The target was a beta/gamma crystallin 'Greek key' domain-containing protein from Aspergillus.

Target sequence, possibly a single domain: MRLALSFAASALLVTLTAAAPQAQPAPKVTIYNKGEYKGEQVTFAAKGECKSIAPRIESISIPGKSDVWCQVFNNRECQGEGGRVIVDSVAQFSVEEVYPAVICNVFRD

Starting antibody Fv, numbered sequentially along each chain: VH: EVKLEESGGGLVQPGGSMKLSCVASGFTLSHFFMNWVRQSPEKGLEWVAEILLKSYGYGTHYAESVKGRFTISRDDSKSSVYLQMNNLRPEDTGIYYCTRLSIHGFSYWGQGTLVTVSA VL: DIVLTQSPASLAVSLGQRATISCRASESIDKYSNADLNWFQQKPGQPPKLLIYSTSNLNSGVPARFSGSGSGTDFSLNIHPMEEDDIAMYFCQQHRIGSYTFGGGTKLEIK

Predicted complex (target, then binder):
Amino acid sequence: MRLALSFAASALLVTLTAAAPQAQPAPKVTIYNKGEYKGEQVTFAAKGECKSIAPRIESISIPGKSDVWCQVFNNRECQGEGGRVIVDSVAQFSVEEVYPAVICNVFRD
Amino acid sequence: EVKLEESGGGLVQPGGSMKLSCVASGFTLSHFFMNWVRQSPEKGLEWVAEILLKSYGYGTHYAESVKGRFTISRDDSKSSVYLQMNNLRPEDTGIYYCTRLSIHGFSYWGQGTLVTVSA
Amino acid sequence: DIVLTQSPASLAVSLGQRATISCRASESIDKYSNADLNWFQQKPGQPPKLLIYSTSNLNSGVPARFSGSGSGTDFSLNIHPMEEDDIAMYFCQQHRIGSYTFGGGTKLEIK
């Protein structure tokens, strides 16, 4: 007959704290200063940080079926407009594509 | 020169349908995620829809206010992005911009196309 | 969704003086080195133009009299010195994948 508006609900209103967003281990990306995934390399998590390699990126390895997307930059500071979006591994950037740096993020959030 | 040119706007009655087009030039469309953003005096700037690359199966995202009524699509061979709008409402009235997404934000915008939904 | 609240809605500033526009987020948006908080300028009859990205980085071609700052939930756009060319609407924008939101805008005028 009566709606049980439980005042205990207000006292027990545990804010179900959605657990602070658990940092999923972000997928790892590797950039190389030679084509075909050779030469010096830098491996980093896709966490939105600017990463660079001298003299330029010639290949980049992105985990298959990942939510990673990257954008390459014509400067080491990742400033301004980036070049093309990179979502799959690139075995060789062309000689016209001079990108010393990259930012990678995960797509999800 | 990066250019985005929207077309297809106009006057439409509530409940009607309309398809917007965005033609890209000066860059390779298939290399970029693309979005629609609209603007009205009442709601200001409002993101509408996003379309990803072919390697993501052309996955899409929608603002809650348009979900189920609007469909974003692309034809990379025609350097074009589209927005199919169904069951239009007066609150959908505004200028619709096609935008290119960079990792820093919406850096290139078209001039927009006006959509007016009015009885 | 993150709500961005701009203040003031309208601001009049004398030439040569400092204009300051505030943007407050409904929850903290800092999670890396800089927040994904952008600023746009829109002049009459034009689309928005990206001024500042990641809180404080000037976009290419933007004059040095524009600056951005802030962290957590509180962000500001600063214009000093104010010039006639700066009469426009200004919007803050949260740039986070899966959720793009804009502030309500601030109209900036002379005097």
């Amino acid at each position: 007959m009566r709606l049980a508006l439980s005042f205990a609900a207000s006292a027990l209103l545990v804010t179900l704290t959605a657990a602070a967003p658990q940092a999923q281990p972000a997928p790892k990306v590797t950039i190389y200063n030679k084509g075909e995934y050779k030469g010096e390399q830098v491996t980093f998590a896709a966490k939105g940080e600017c990463k660079s390699i001298a003299p330029r990126i010639e290949s980049i390895s992105i985990p298959g079926k990942s939510d990673v997307w990257c954008q390459v930059f014509n400067n080491r500071e990742c400033q301004g407009e980036g070049g093309r979006v990179i979502v799959d591994s690139v075995a060789q950037f062309s000689v016209e594509e001079v990108y010393p740096a990259v930012i990678c993020n995960v797509f999800r959030d | 020169e990066v250019k985005l040119e929207e077309s297809g706007g106009g006057l439409v009655q509530p409940g009607g349908s309309m398809k917007l087009s965005c033609v890209a030039s000066g860059f390779t469309l298939s290399h970029f995620f693309m979005n629609w953003v609209r603007q009205s005096p009442e709601k200001g700037l409002e993101w509408v829809a996003e379309i990803l690359l072919k390697s993501y199966g052309y996955g899409t995202h929608y603002a809650e206010s348009v979900k189920g009524r609007f469909t974003i699509s692309r034809d990379d061979s025609k350097s074009s992005v589209y927005l199919q709008m169904n069951n239009l409402r007066p609150e959908d009235t505004g200028i619709y911009y096609c935008t290119r997404l960079s990792i820093h934000g919406f850096s290139y915008w078209g001039q927009g196309t006006l959509v007016t939904v009015s009885a | 969704d993150i709500v961005l609240t701009q203040s003031p809605a309208s601001l009049a500033v004398s030439l040569g003086q400092r204009a300051t526009i505030s943007c407050r987020a409904s929850e903290s948006i800092d999670k890396y080195s800089n927040a994904d908080l952008n600023w746009f300028q829109q002049k009459p009859g034009q689309p928005p133009k990206l001024l500042i990205y990641s809180t404080s980085n000037l976009n290419s071609g933007v004059p040095a009299r524009f600056s951005g700052s802030g962290s957590g939930t509180d962000f500001s756009l600063n214009i000093h010195p104010m010039e006639e060319d700066d009469i426009a609407m200004y919007f803050c924008q949260q740039h986070r994948i899966g959720s793009y939101t804009f502030g309500g805008g601030t109209k900036l005028e002379i005097k």

All structures and binding outcomes here were computed, and none was tested by experiment.

## Trial 1: heavy 33

Changing F to Y at heavy position 33, in CDR-H1, was expected to hurt binding. The phenylalanine had rested against target W69, V85, V87 and F107, and tyrosine lost V87. New hydrogen bonds from light S33 and N34 did not compensate. A hydroxyl probably suited this nonpolar patch poorly.

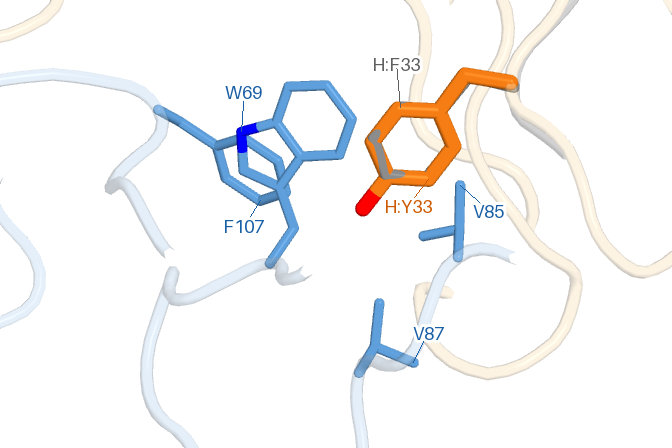
Heavy F to Y at position 33 beside target W69, V85, V87 and F107, with the old side chain gray, the new one orange and target residues blue. Dashes in these pictures mark polar contacts in a single prediction; a bond that most other predictions lack is treated as absent in the text.

## Trial 2: heavy 32

With F to W at heavy position 32, predicted affinity rose. Phenylalanine had touched target G83 and R84, whereas tryptophan kept G83 and exchanged R84 for Q71. The broader ring may have better covered the surface around this glycine. The variant became the parent sequence, the basis for further changes.

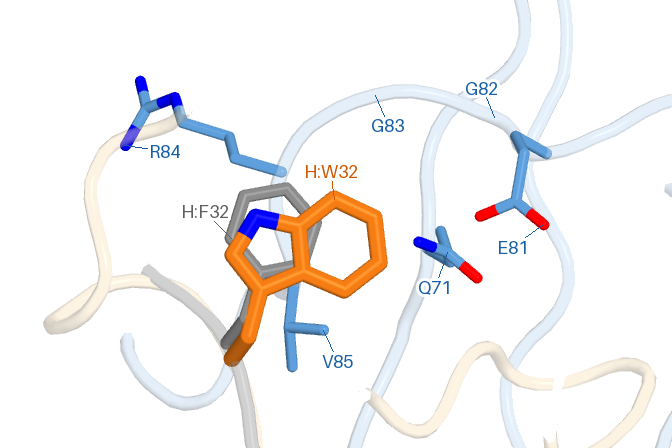
Heavy F to W at position 32, with target Q71, G83 and R84.

## Trial 3: heavy 55, 56 and 107

The heavy chain took S to R at position 55, Y to W at position 56 and S to K at position 107. Predicted affinity fell. In CDR-H2, heavy R55 replaced a hydrogen bond to target D88 with a salt bridge, while heavy W56 reached target F107 but lost the bond to the target V68 backbone. In CDR-H3, heavy K107 touched target E81 without serine's hydrogen bond. The lost bonds may have outweighed the gains.

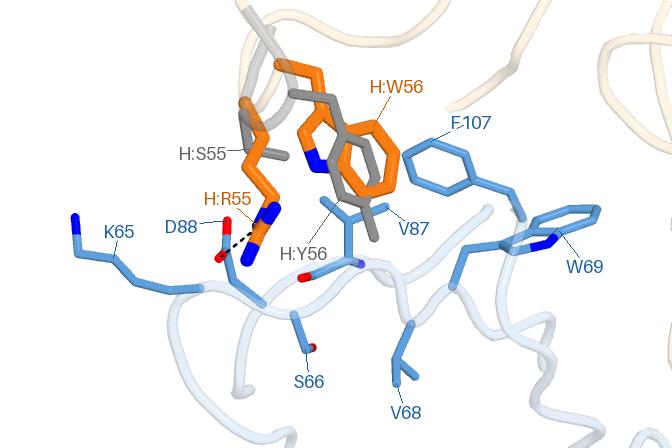
Heavy Y to W at position 56 and S to R at position 55, near target V68, V87, D88 and F107.

## Trial 4: heavy 56 and 102, light 58

Predicted affinity was lower with Y to D at heavy position 56, S to T at heavy position 102 and L to M at light position 58. Heavy D56 stayed against target V87 but no longer bonded to the target V68 backbone. Heavy T102 made firmer contact with target E81, and light M58 lost a faint touch on target Q79. An acid near target D67 was one plausible liability.

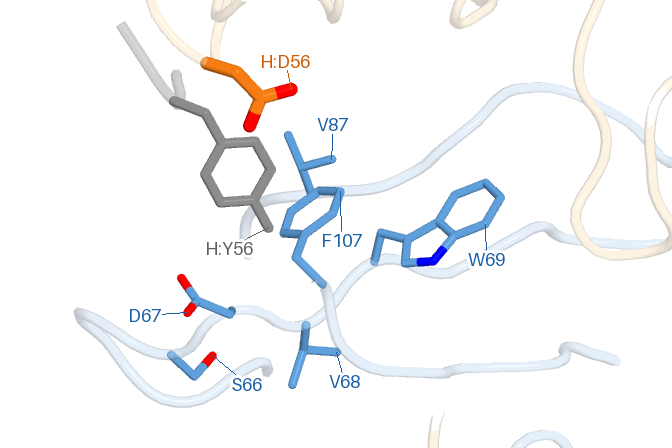
Heavy Y to D at position 56, with target D67, V68 and V87.

## Trial 5: heavy 53, 101 and 102

Together, heavy L to V at position 53, L to F at position 101 and S to D at position 102 were expected to hurt. The shorter heavy V53 no longer reached target V85 and V87. Heavy F101 still met target W69, and heavy D102 remained marginal. Hydrogen bonds from heavy H31, Y56 and S107 also vanished, suggesting a disturbance beyond the changed sites.

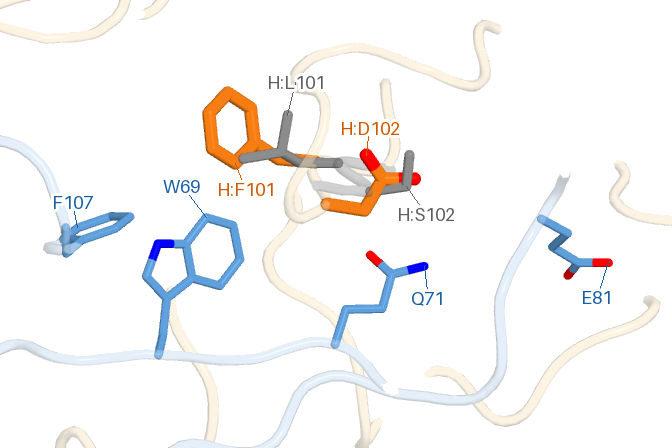
Heavy L to F at position 101 and S to D at position 102, near target W69, Q71 and E81.

## Trial 6: heavy 55, light 36

Pairing S to G at heavy position 55 with D to Y at light position 36 gave higher predicted affinity. Glycine surrendered the hydrogen bond to target D88. In CDR-L1, tyrosine bonded to target N105, where aspartate had made no lasting contact. Heavy Y56 also gained a bond to the target S66 backbone, and light R96 a salt bridge to target D109. Tyrosine's reach, glycine's flexibility or both could have been responsible, and both changes entered the parent sequence.

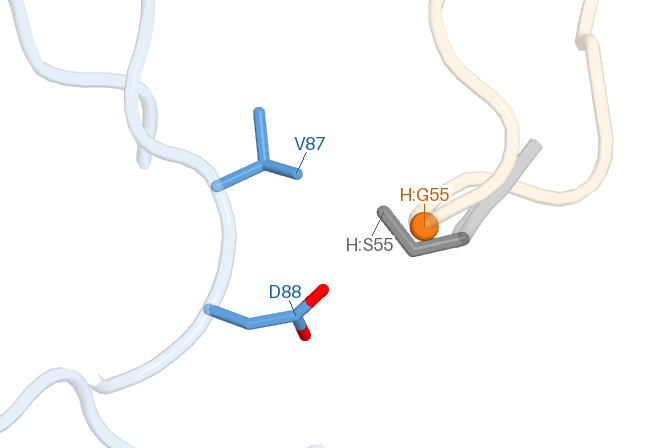
Heavy S to G at position 55, beside target V87 and D88.

## Trial 7: heavy 103 and 107

Predicted affinity fell sharply after heavy I to K at position 103 and S to A at position 107. The isoleucine had nestled among target W69, Q71, F73 and I103, and the serine had bonded to target E81. The variant could not be placed reliably on the target. Putting a charge into a largely hydrophobic site was a likely cause, though the lost hydroxyl may have contributed.

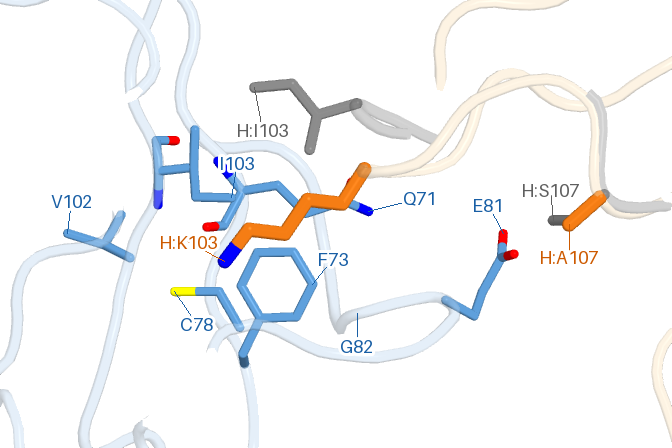
Heavy I to K at position 103 and S to A at position 107, laid onto the earlier pose near target Q71, F73, E81 and I103.

## Trial 8: light 97

Changing I to P at light position 97, in CDR-L3, left predicted affinity about level. Both residues lay against target W69 and F107, so either nonpolar shape apparently served. The parent sequence kept isoleucine.

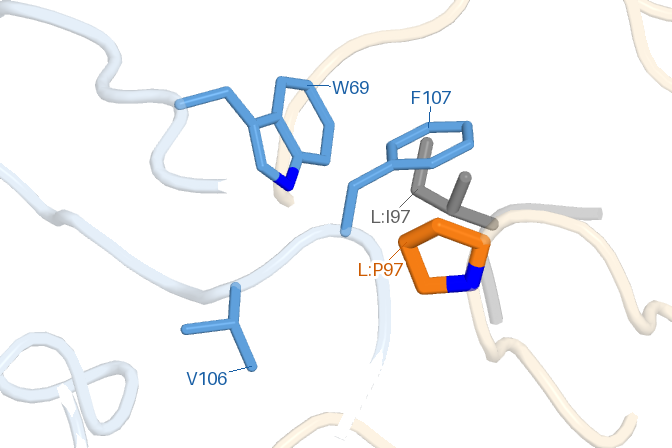
Light I to P at position 97, with target W69 and F107.

## Trial 9: heavy 31, light 32

The combination of H to N at heavy position 31 and Y to G at light position 32 was expected to hurt. Heavy N31 preserved histidine's contact with target R84 and its backbone bond to target V85. Light G32 lost tyrosine's contact with target D109, and heavy Y56 lost its bond to target S66. Removing either ring could have mattered.

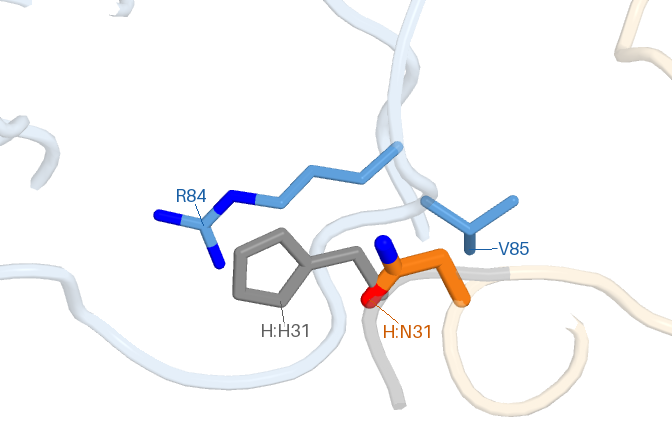
Heavy H to N at position 31, beside target R84 and V85.

## Trial 10: heavy 31

On its own, H to E at heavy position 31 lowered predicted affinity. Glutamate retained the contacts with target R84 and V85 but formed no salt bridge with the arginine, and heavy Y56 again lost its bond to target S66. The local contacts did not explain the decline.

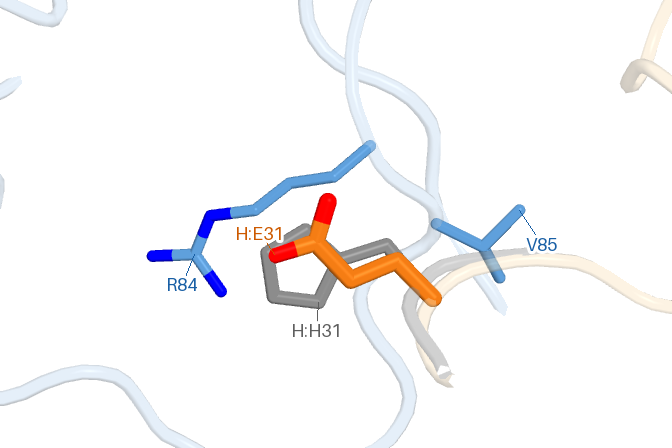
Heavy H to E at position 31, beside target R84 and V85.

## Trial 11: heavy 53 and 107, light 33

With L to R at heavy position 53, S to D at heavy position 107 and S to N at light position 33, predicted affinity was far lower. The antibody adopted a different pose. Heavy R53 left target V85 and V87 and only grazed target V106, F107 and R108. Heavy D107 lost target E81, while light N33 bonded to target D88. A charge beside the valines and an acid facing a glutamate may both have disfavored the original pose.

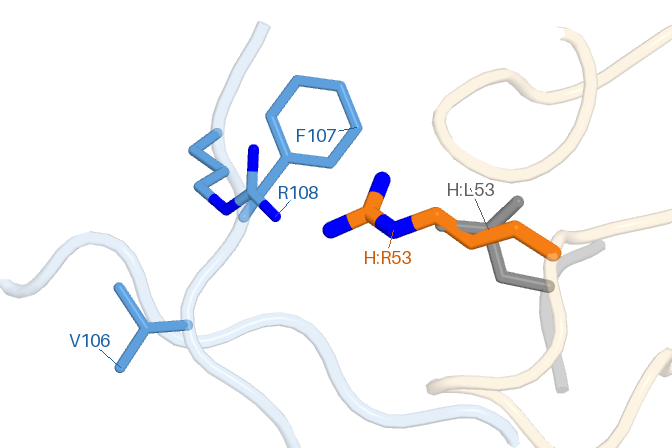
Heavy L to R at position 53, with the old binder laid onto the new pose near target V106, F107 and R108.

## Trial 12: light 31

Predicted affinity hardly moved with K to R at light position 31. Arginine formed a salt bridge to target D109, where lysine had no stable partner, and heavy E50 paired with target R108. However, heavy W32 lost contact with target E81 and G83, so gains and losses perhaps cancelled. The change was not kept here.

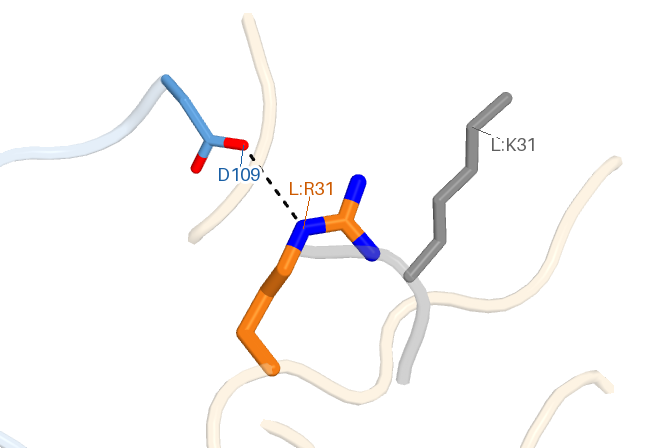
Light K to R at position 31 beside target D109, with the old binder laid onto the new pose.

## Trial 13: heavy 32 and 55

Heavy W to L at position 32 and G to V at position 55 were together expected to hurt greatly. Tryptophan had covered target Q71, E81 and G83, but leucine only skimmed that region. Heavy V55 touched target V87, while heavy F33 and L53 lost it and heavy L52 lost target F107. Leucine may have been too small, and valine may have displaced its neighbors.

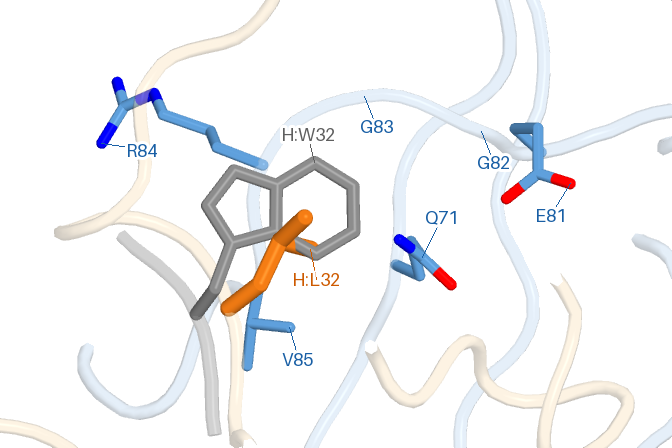
Heavy W to L at position 32, with target Q71, E81, G83 and V85.

## Trial 14: heavy 33, light 58 and 96

Predicted affinity fell with F to M at heavy position 33, L to Q at light position 58 and R to Q at light position 96. Heavy M33 held target W69 and F107 but lost V85 and V87, suggesting that it filled the patch less well than phenylalanine. Light Q96 traded the salt bridge to target D109 for a hydrogen bond to target N105. Light Q58 stayed peripheral.

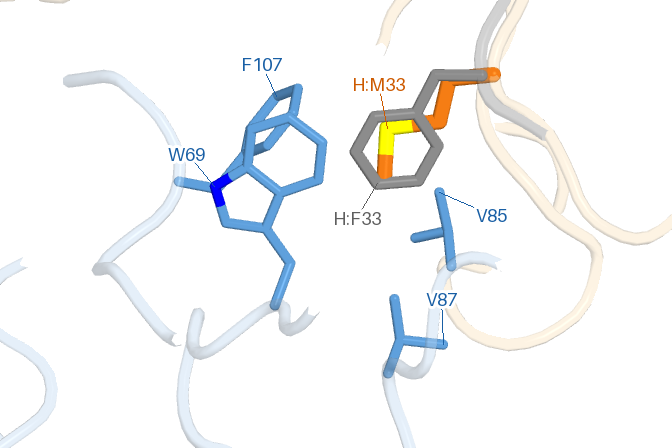
Heavy F to M at position 33, with target W69, V85, V87 and F107.

## Trial 15: heavy 56, light 31 and 34

With Y to K at heavy position 56, K to R at light position 31 and N to K at light position 34, predicted affinity rose. Heavy K56 touched less of the target than tyrosine had, but kept target V87 and the bond to the target S66 backbone. Light R31 again paired with target D109, and heavy E50 with target R108. Light K34 bonded to the backbone of target G48, where asparagine had bonded to target V106 and F107. Light I97 lost its aromatic partners.

Since light R31 alone had been neutral, the gain probably involved one or both lysines, perhaps through attraction to nearby target acids. All three changes were kept.

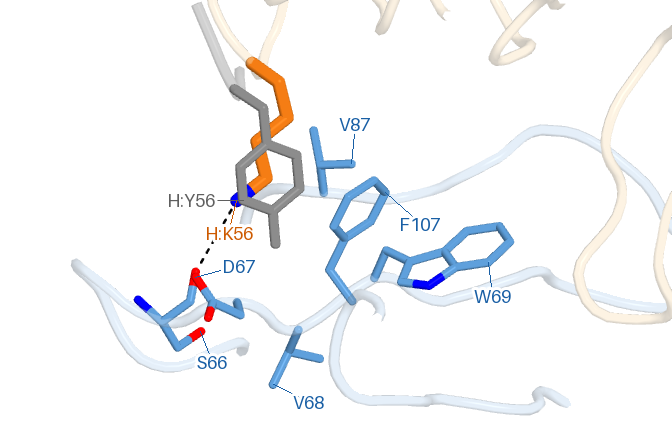
Heavy Y to K at position 56, with target S66, D67, V68 and V87.

## The resulting design

Trial 15 gave the best design, with a confidently modelled interface and far higher predicted affinity than the start. It carried heavy W32, G55 and K56, and light R31, K34 and Y36.

Final sequence: VH: EVKLEESGGGLVQPGGSMKLSCVASGFTLSHWFMNWVRQSPEKGLEWVAEILLKGKGYGTHYAESVKGRFTISRDDSKSSVYLQMNNLRPEDTGIYYCTRLSIHGFSYWGQGTLVTVSA VL: DIVLTQSPASLAVSLGQRATISCRASESIDRYSKAYLNWFQQKPGQPPKLLIYSTSNLNSGVPARFSGSGSGTDFSLNIHPMEEDDIAMYFCQQHRIGSYTFGGGTKLEIK

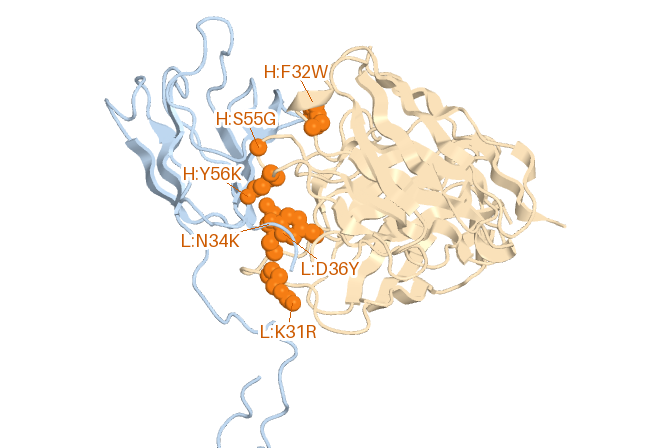
The final complex, with the target pale blue, the binder pale orange and side chains that differ from the start as orange spheres.

The predictions favored a hydrophobic center: heavy F33, L52, L53 and L101 over target W69, V85, V87 and F107, and heavy I103 reaching target Q71, F73 and I103. Beside it, they preferred a broad aromatic at heavy 32 and histidine at heavy 31.

Around the rim, the favored design placed heavy R100 and S107 at target E81, light R31 and R96 at target D109, heavy E50 at target R108 and light Y36 at target N105. Glycine at heavy 55 and lysines at heavy 56 and light 34 were supported only in combination.

The predictions argued against tyrosine at heavy 33 and glutamate at heavy 31. Less directly, from grouped changes, they disfavored charges at heavy 53 or 103, shortening heavy 53, bulk at heavy 55 and replacing heavy S107. An added salt bridge was not by itself enough to raise predicted affinity.